Side-chain swaps in an antibody Fv against a DUF190 domain-containing protein

The target is a DUF190 domain-containing protein, modelled with this sequence: MRGFLVIFFTQQSRRHQGKMLGDWIVDLAKEMGLRGATLSTGIEGFGHTGRLHSSHFFEFADQPTEIRMAITEDESDRLFKRLEAEDFSVFFIKTPIEMGSVGKNTNGPHSA

The starting antibody Fv is: VH: QITLKESGPTLVKPTQTLTLTCTVSGFSLKYNRIHWIRQPPGKALEWLGVIKGLGTKRYNAAFMSRLTITKDNSKNQVVLTMNNMDPVDTATYYCARLDNFHDGFAYWGQGTLVTVSS VL: DIQMTQSPSSLSASVGDRVTITCKASQDIDEELAWYQQKPGKAPKLLIYDADNLATGVPDRFSGSGYGTDFTFTISSLQPEDIATYFCQQYYTLPRTFGQGTKLEIK

Co-folded model of the target and the binder:
Amino acid sequence: MRGFLVIFFTQQSRRHQGKMLGDWIVDLAKEMGLRGATLSTGIEGFGHTGRLHSSHFFEFADQPTEIRMAITEDESDRLFKRLEAEDFSVFFIKTPIEMGSVGKNTNGPHSA
Amino acid sequence: QITLKESGPTLVKPTQTLTLTCTVSGFSLKYNRIHWIRQPPGKALEWLGVIKGLGTKRYNAAFMSRLTITKDNSKNQVVLTMNNMDPVDTATYYCARLDNFHDGFAYWGQGTLVTVSS
Amino acid sequence: DIQMTQSPSSLSASVGDRVTITCKASQDIDEELAWYQQKPGKAPKLLIYDADNLATGVPDRFSGSGYGTDFTFTISSLQPEDIATYFCQQYYTLPRTFGQGTKLEIK
């Protein structure tokens, strides 16, 4: 099936409505009934500011976070429409994908 | 290079309608939001409103009754219209855009001073 | 609306001095606060976002701190080019609101 890989990039320090922004995005995806979302946290990286982000520096542990979703075109349209209501910005990438399951069998009367 | 530039009249008479155009370059209005902000001489900045990528609008309640923001994505233009101008509306008017990664205003136009007087 | 109260309203300091400006929000805004520099006749320039993060290309002598209602902006060693007015701005809720500003002068 065709869809999109959508990845949001943020940092643990970023918050929205009293939550970490990454958690907020995952909660929204769940509330909208999207296929799934994965939050991951990096140990070290840098972004557009060139500033080092690392969990190794406890005092400045602003870890990079990513939220990944493999979703249909309709789900993507609904997600970005819903995000339009919000007053924050977040960097994303969106790329066309083909997705599906392998090795999974249907439970039918002809299954072994 | 991301740029924003305000254009329009610098002098408006009381009761007239102000129309300002923000012309943008280096990004798409389809996926980016444009805010309007003004600064009366010697005073704090005042947020007026925003037009979002899909056309959703939010206005400061203090100006909502006389403020309209529209855009034309193909022309890279955002238009501010403010009715019934008064001398207290004399200000420098800016269009601005947020950063890609956070909610600070990273990109500003140069601003245009609009004087409202007889 | 969230009122942003800045202090002091003006400040005079020497080159090399440490400068501190405070900003108070009328309600809890988490860390959703930015600091801007504005020189006469120019648009504001973003210095700090999310209370304590430097914007792209901003020198390390600028810093910010705070959470909730009380926020601090610091220049660790004042330079001649830092003559400007400095504003805080909250973005926790709309309308976005700005402090009245602090005019910084060099002795």

Numbering is sequential along each chain. Antibody residues are marked heavy or light, and unmarked residues belong to the target. All structures and binding outcomes here are computed predictions, with no assay behind them.

The site includes a helix ending at E84 and A85, the loop from E86 to F91, and another loop from S13 to G18. Heavy CDR2 hydrogen-bonds to E84 and forms salt bridges with D87. Heavy CDR3 lies against F88, S89, F91 and H48, while heavy D103 and light D50 pair with the positive R14. The starting Fv is the first template, and any variant that improves on the template replaces it.

With heavy G53H/F101T, predicted binding is greatly reduced. In the template, heavy G53 grazes E84, while heavy F101 rests against H48 and F91 and bonds to R14 through its backbone. Threonine probably cannot replace that aromatic surface, but the variant has no reliable placement, and either swap could be responsible.

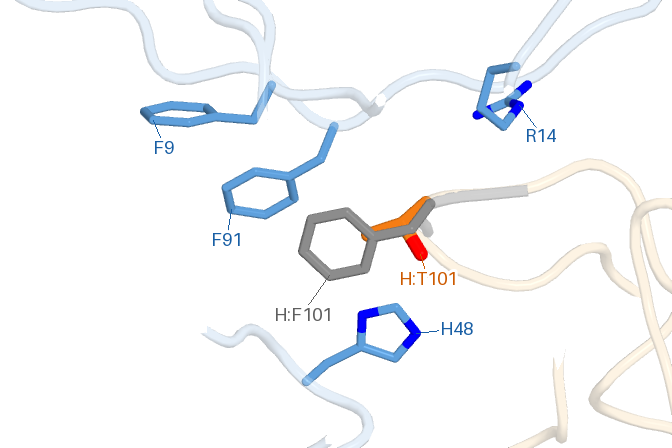
Heavy F101T is overlaid on the template's pose near R14, H48 and F91, with the old side chain gray, the new one orange and target residues blue. These views use one predicted model apiece and draw its polar contacts as dashes; some don't hold up in repeat predictions, and the text doesn't count them.

Heavy R33K/L54D makes the modelled interaction much weaker. Heavy R33 hydrogen-bonds to the backbone of L83 and E86, and heavy L54 lies against E84. The new contacts are uncertain. Lysine may not reproduce arginine's spread of hydrogen bonds, and aspartate may be repelled by E84.

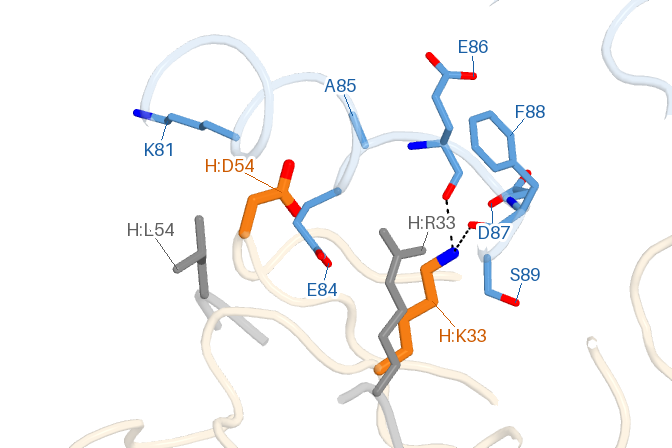
Heavy R33K/L54D is shown with K81, E84, E86 and D87.

For heavy T56Y/light N53K, predicted binding falls sharply. Heavy T56 bonds to E84 through both backbone and hydroxyl, whereas light N53 only brushes R51 and D62. No dependable complex emerges, but tyrosine plausibly holds its hydroxyl too far out to serve as threonine's does.

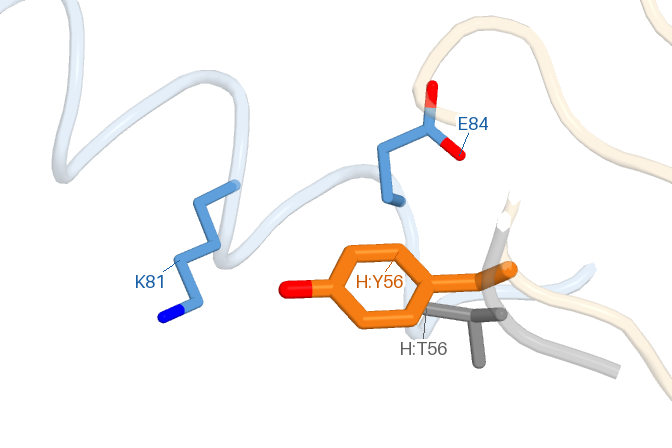
Heavy T56Y is shown beside K81 and E84.

Heavy T56Y/light D30E also gives a much weaker modelled interaction, with no settled arrangement. Light D30 hardly reaches G18 in the template. Suspicion therefore falls on the tyrosine shared with the previous variant, although it is not tested alone.

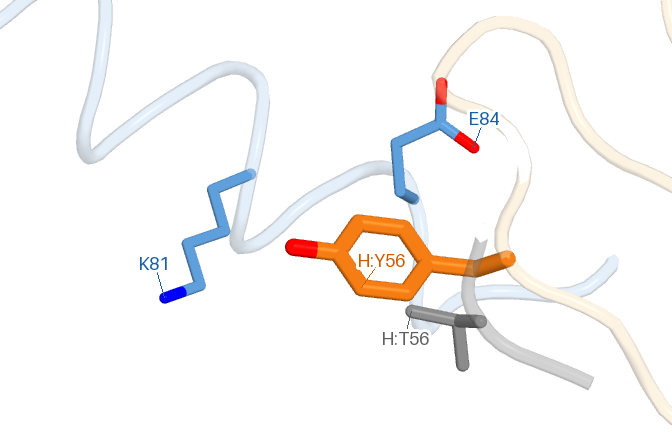
This variant's heavy T56Y appears with K81 and E84.

Heavy D103M/light D50Y greatly reduces predicted binding. Both aspartates form salt bridges with R14, and both replacements are neutral. The variant cannot be placed with confidence, but leaving R14 without these charge partners is a likely cost.

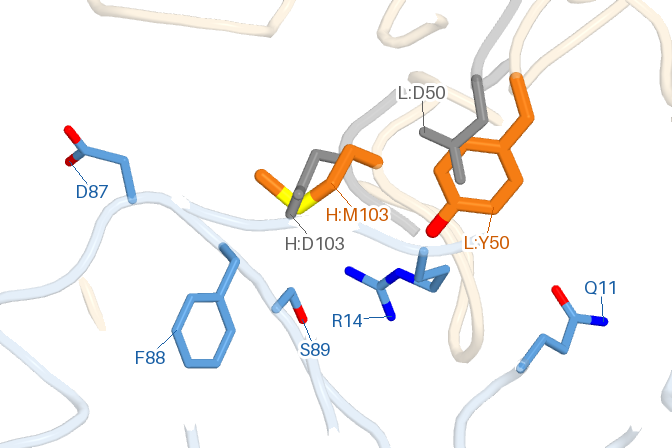
Heavy D103M/light D50Y is shown among R14, F88 and S89.

After heavy K52R/D99H, the modelled interaction is far weaker. Heavy K52 pairs with D87 and bonds to the backbone of E84 and A85, while heavy D99 bonds to H48 and S89. Larger side chains may disturb this polar network, though the resulting geometry is unresolved.

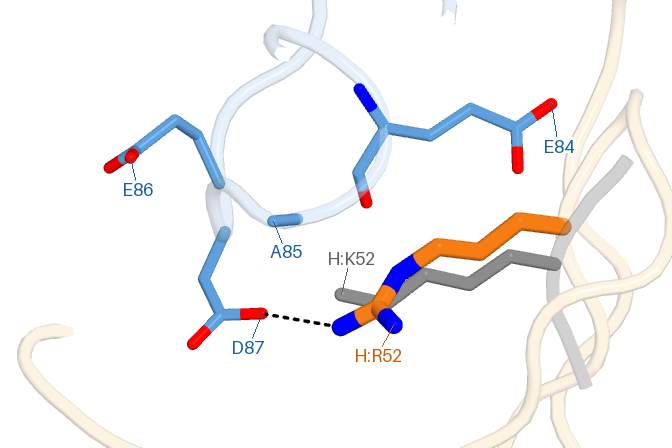
Heavy K52R is shown near E84, A85 and D87.

Heavy G53A/F101Y leaves predicted binding essentially unchanged. Alanine skims E84 as glycine does. Tyrosine keeps the backbone bond to R14 and the packing against F91, but not against H48, and light E31 loses its bond to the R15 backbone. An added methyl and a similar aromatic ring appear tolerable here. The starting Fv remains the template.

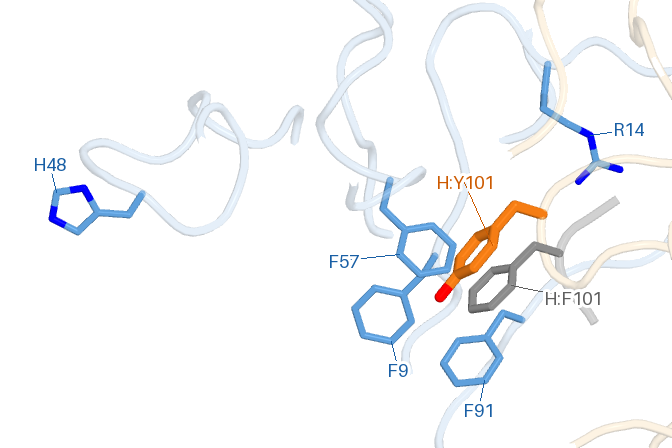
Heavy F101Y is shown with R14, H48, F57 and F91.

With light D30S/N53K, predicted binding is improved. Light S30 stays peripheral, near R15 and G18. The longer, positive light K53 turns a marginal contact into a salt bridge with D62 and adds a hydrogen bond to S13. Light E32 also gains contact with H16 and bonds to the backbone of Q17 and G18, while heavy H102 loses its bond to S89. Either swap could contribute, and both enter the template. Lysine's presence here further implicates heavy T56Y in their earlier pairing.

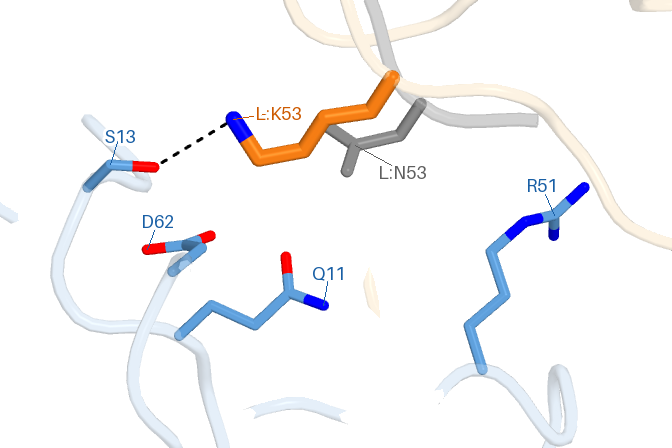
Light N53K is shown with S13, R51 and D62.

Heavy D103F/light K53H weakens the modelled interaction severely. The swaps remove the charges that pair with R14 and D62, since phenylalanine is neutral and histidine mostly so. That could explain the loss, although there is no trustworthy structure to confirm it.

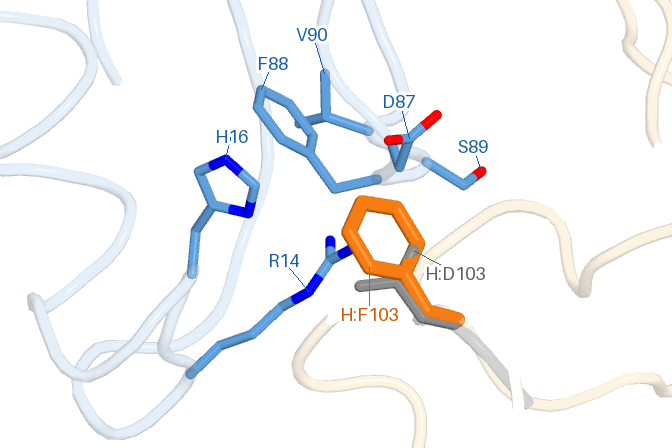
Heavy D103F is overlaid on the template's pose near R14, F88 and S89.

Heavy L54H alone sharply reduces predicted binding. Leucine lies against E84 and bonds to it through the backbone, whereas the histidine variant finds no convincing fit. This single swap pins the loss on one position, where a flat, polar ring seems to suit the helix surface less than an aliphatic side chain.

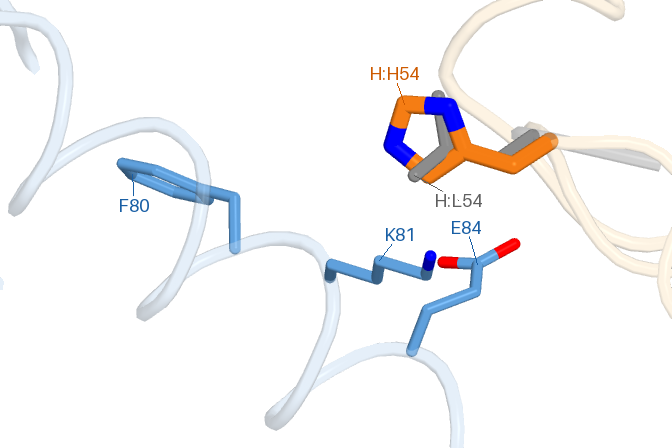
Heavy L54H is shown against F80, K81 and E84.

With heavy R33Q/G53N, the modelled interaction gets stronger. Glutamine bonds to the F88 backbone in place of arginine's bonds to L83 and E86, and heavy N53 gains a backbone bond to E84. D87 exchanges its salt bridge with heavy K52 for one with light R96. Bonds from heavy K52 to A85 and heavy G55 to E84 disappear. The benefit may lie in this wider rearrangement, and both swaps carry forward.

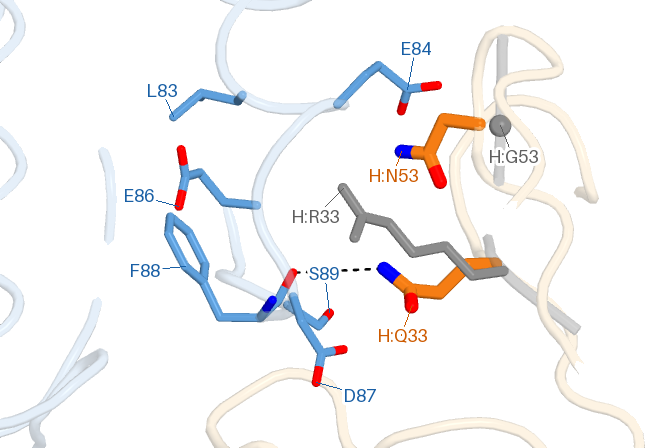
Heavy R33Q/G53N is shown with L83, E84, E86 and F88.

Heavy D103Q reduces predicted binding. Glutamine preserves the packing against F88 and the bond to the S89 backbone, but touches R14 without a salt bridge. Heavy F101 also loses contact with H48. Because so much else survives, this variant suggests that the negative charge itself matters.

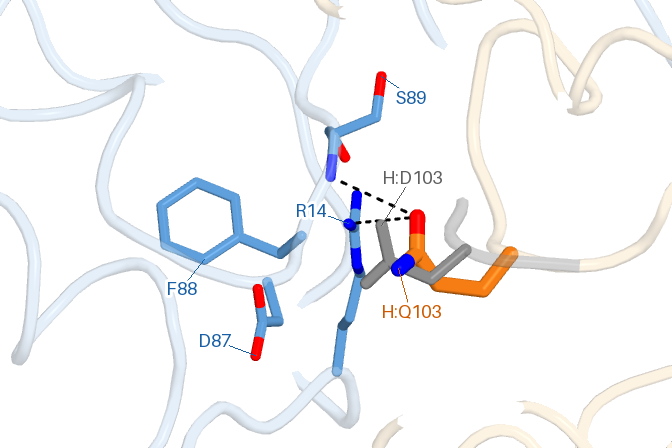
Heavy D103Q is shown beside R14, F88 and S89.

For heavy N53Y/light S30H, the modelled interaction becomes much weaker. In the template, heavy N53 bonds to E84 through its backbone and light S30 sits at the rim. The new contacts cannot be assigned. Crowding by an aromatic ring at heavy 53 would also fit the earlier histidine result, but neither swap is isolated.

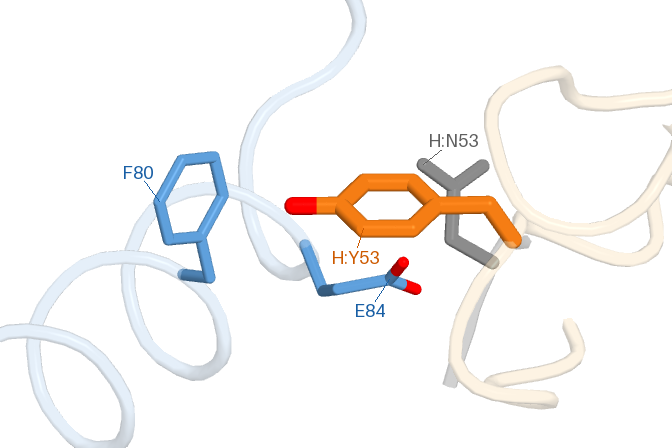
Heavy N53Y is shown near F80 and E84.

Heavy R58K improves predicted binding and joins the template. By this stage, the arginine bonds to the A85 backbone rather than pairing with D87. Lysine simply rests against A85, so the contacts do not explain the gain.

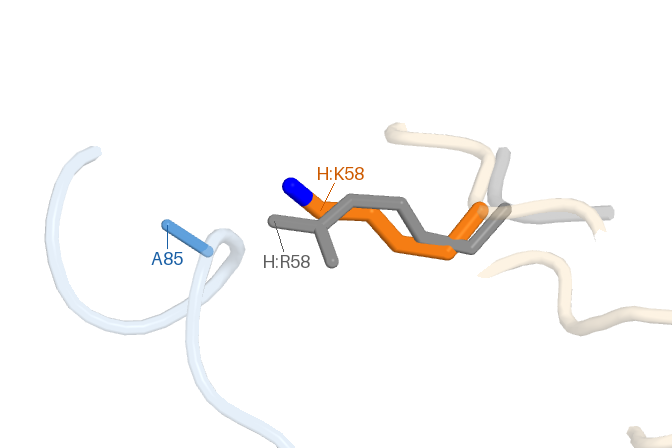
Heavy R58K is shown next to A85.

Heavy N53P/light E31M strengthens the modelled interaction. Proline gives up the backbone bond to E84 but may steady its loop. Methionine lies along both R14 and R15, where glutamate meets only R15, perhaps exploiting the arginines' hydrocarbon stems. Heavy N100 also gains a backbone-to-backbone bond with F91. Both swaps are kept, and their effects cannot be separated.

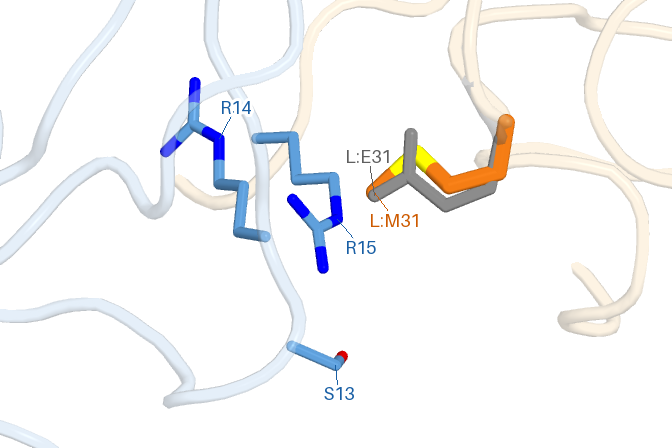
Light E31M is shown with S13, R14 and R15.

The best design overall carries heavy R33Q/G53P/R58K and light D30S/E31M/N53K. Its interface is confidently modelled, and predicted binding is greatly improved over the start. Its sequence is: VH: QITLKESGPTLVKPTQTLTLTCTVSGFSLKYNQIHWIRQPPGKALEWLGVIKPLGTKKYNAAFMSRLTITKDNSKNQVVLTMNNMDPVDTATYYCARLDNFHDGFAYWGQGTLVTVSS VL: DIQMTQSPSSLSASVGDRVTITCKASQDISMELAWYQQKPGKAPKLLIYDADKLATGVPDRFSGSGYGTDFTFTISSLQPEDIATYFCQQYYTLPRTFGQGTKLEIK

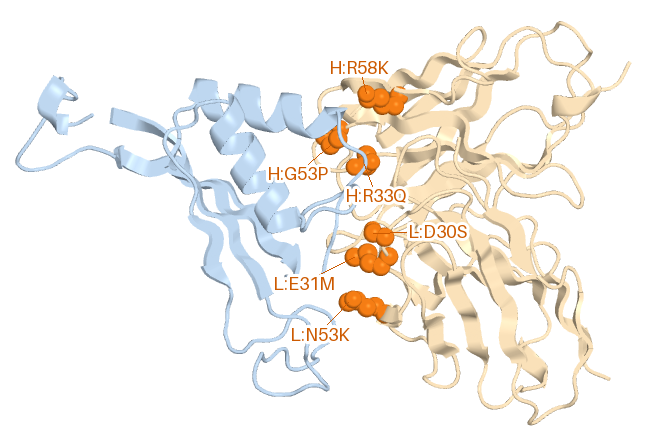
The final complex shows the target in pale blue and the antibody in pale orange, with side chains that differ from the start as orange spheres.

Against the target's helix, the predictions favor aliphatic heavy L54 over F80, K81 and E84, the short hydroxyl side chain of heavy T56 bonding to K81 and E84, and lysines at heavy 52 and 58. Along the following loop, they favor a design with heavy Q33 bonding to the F88 backbone, positive light R96 at D87, the heavy CDR3 backbone bonding to S89 and F91, and an aromatic ring at heavy 101. Around R14, they favor a negative charge at heavy 103, accompanied by light M31 against the arginines, light E32 at Q17 and G18, and light K53 at S13.

The clearest swaps to avoid, on these predictions, are neutralizing heavy D103 and putting histidine at heavy 54. Paired swaps also argue, less firmly, against aspartate at heavy 54, aromatic rings at heavy 53 or 56, and a small polar residue at heavy 101.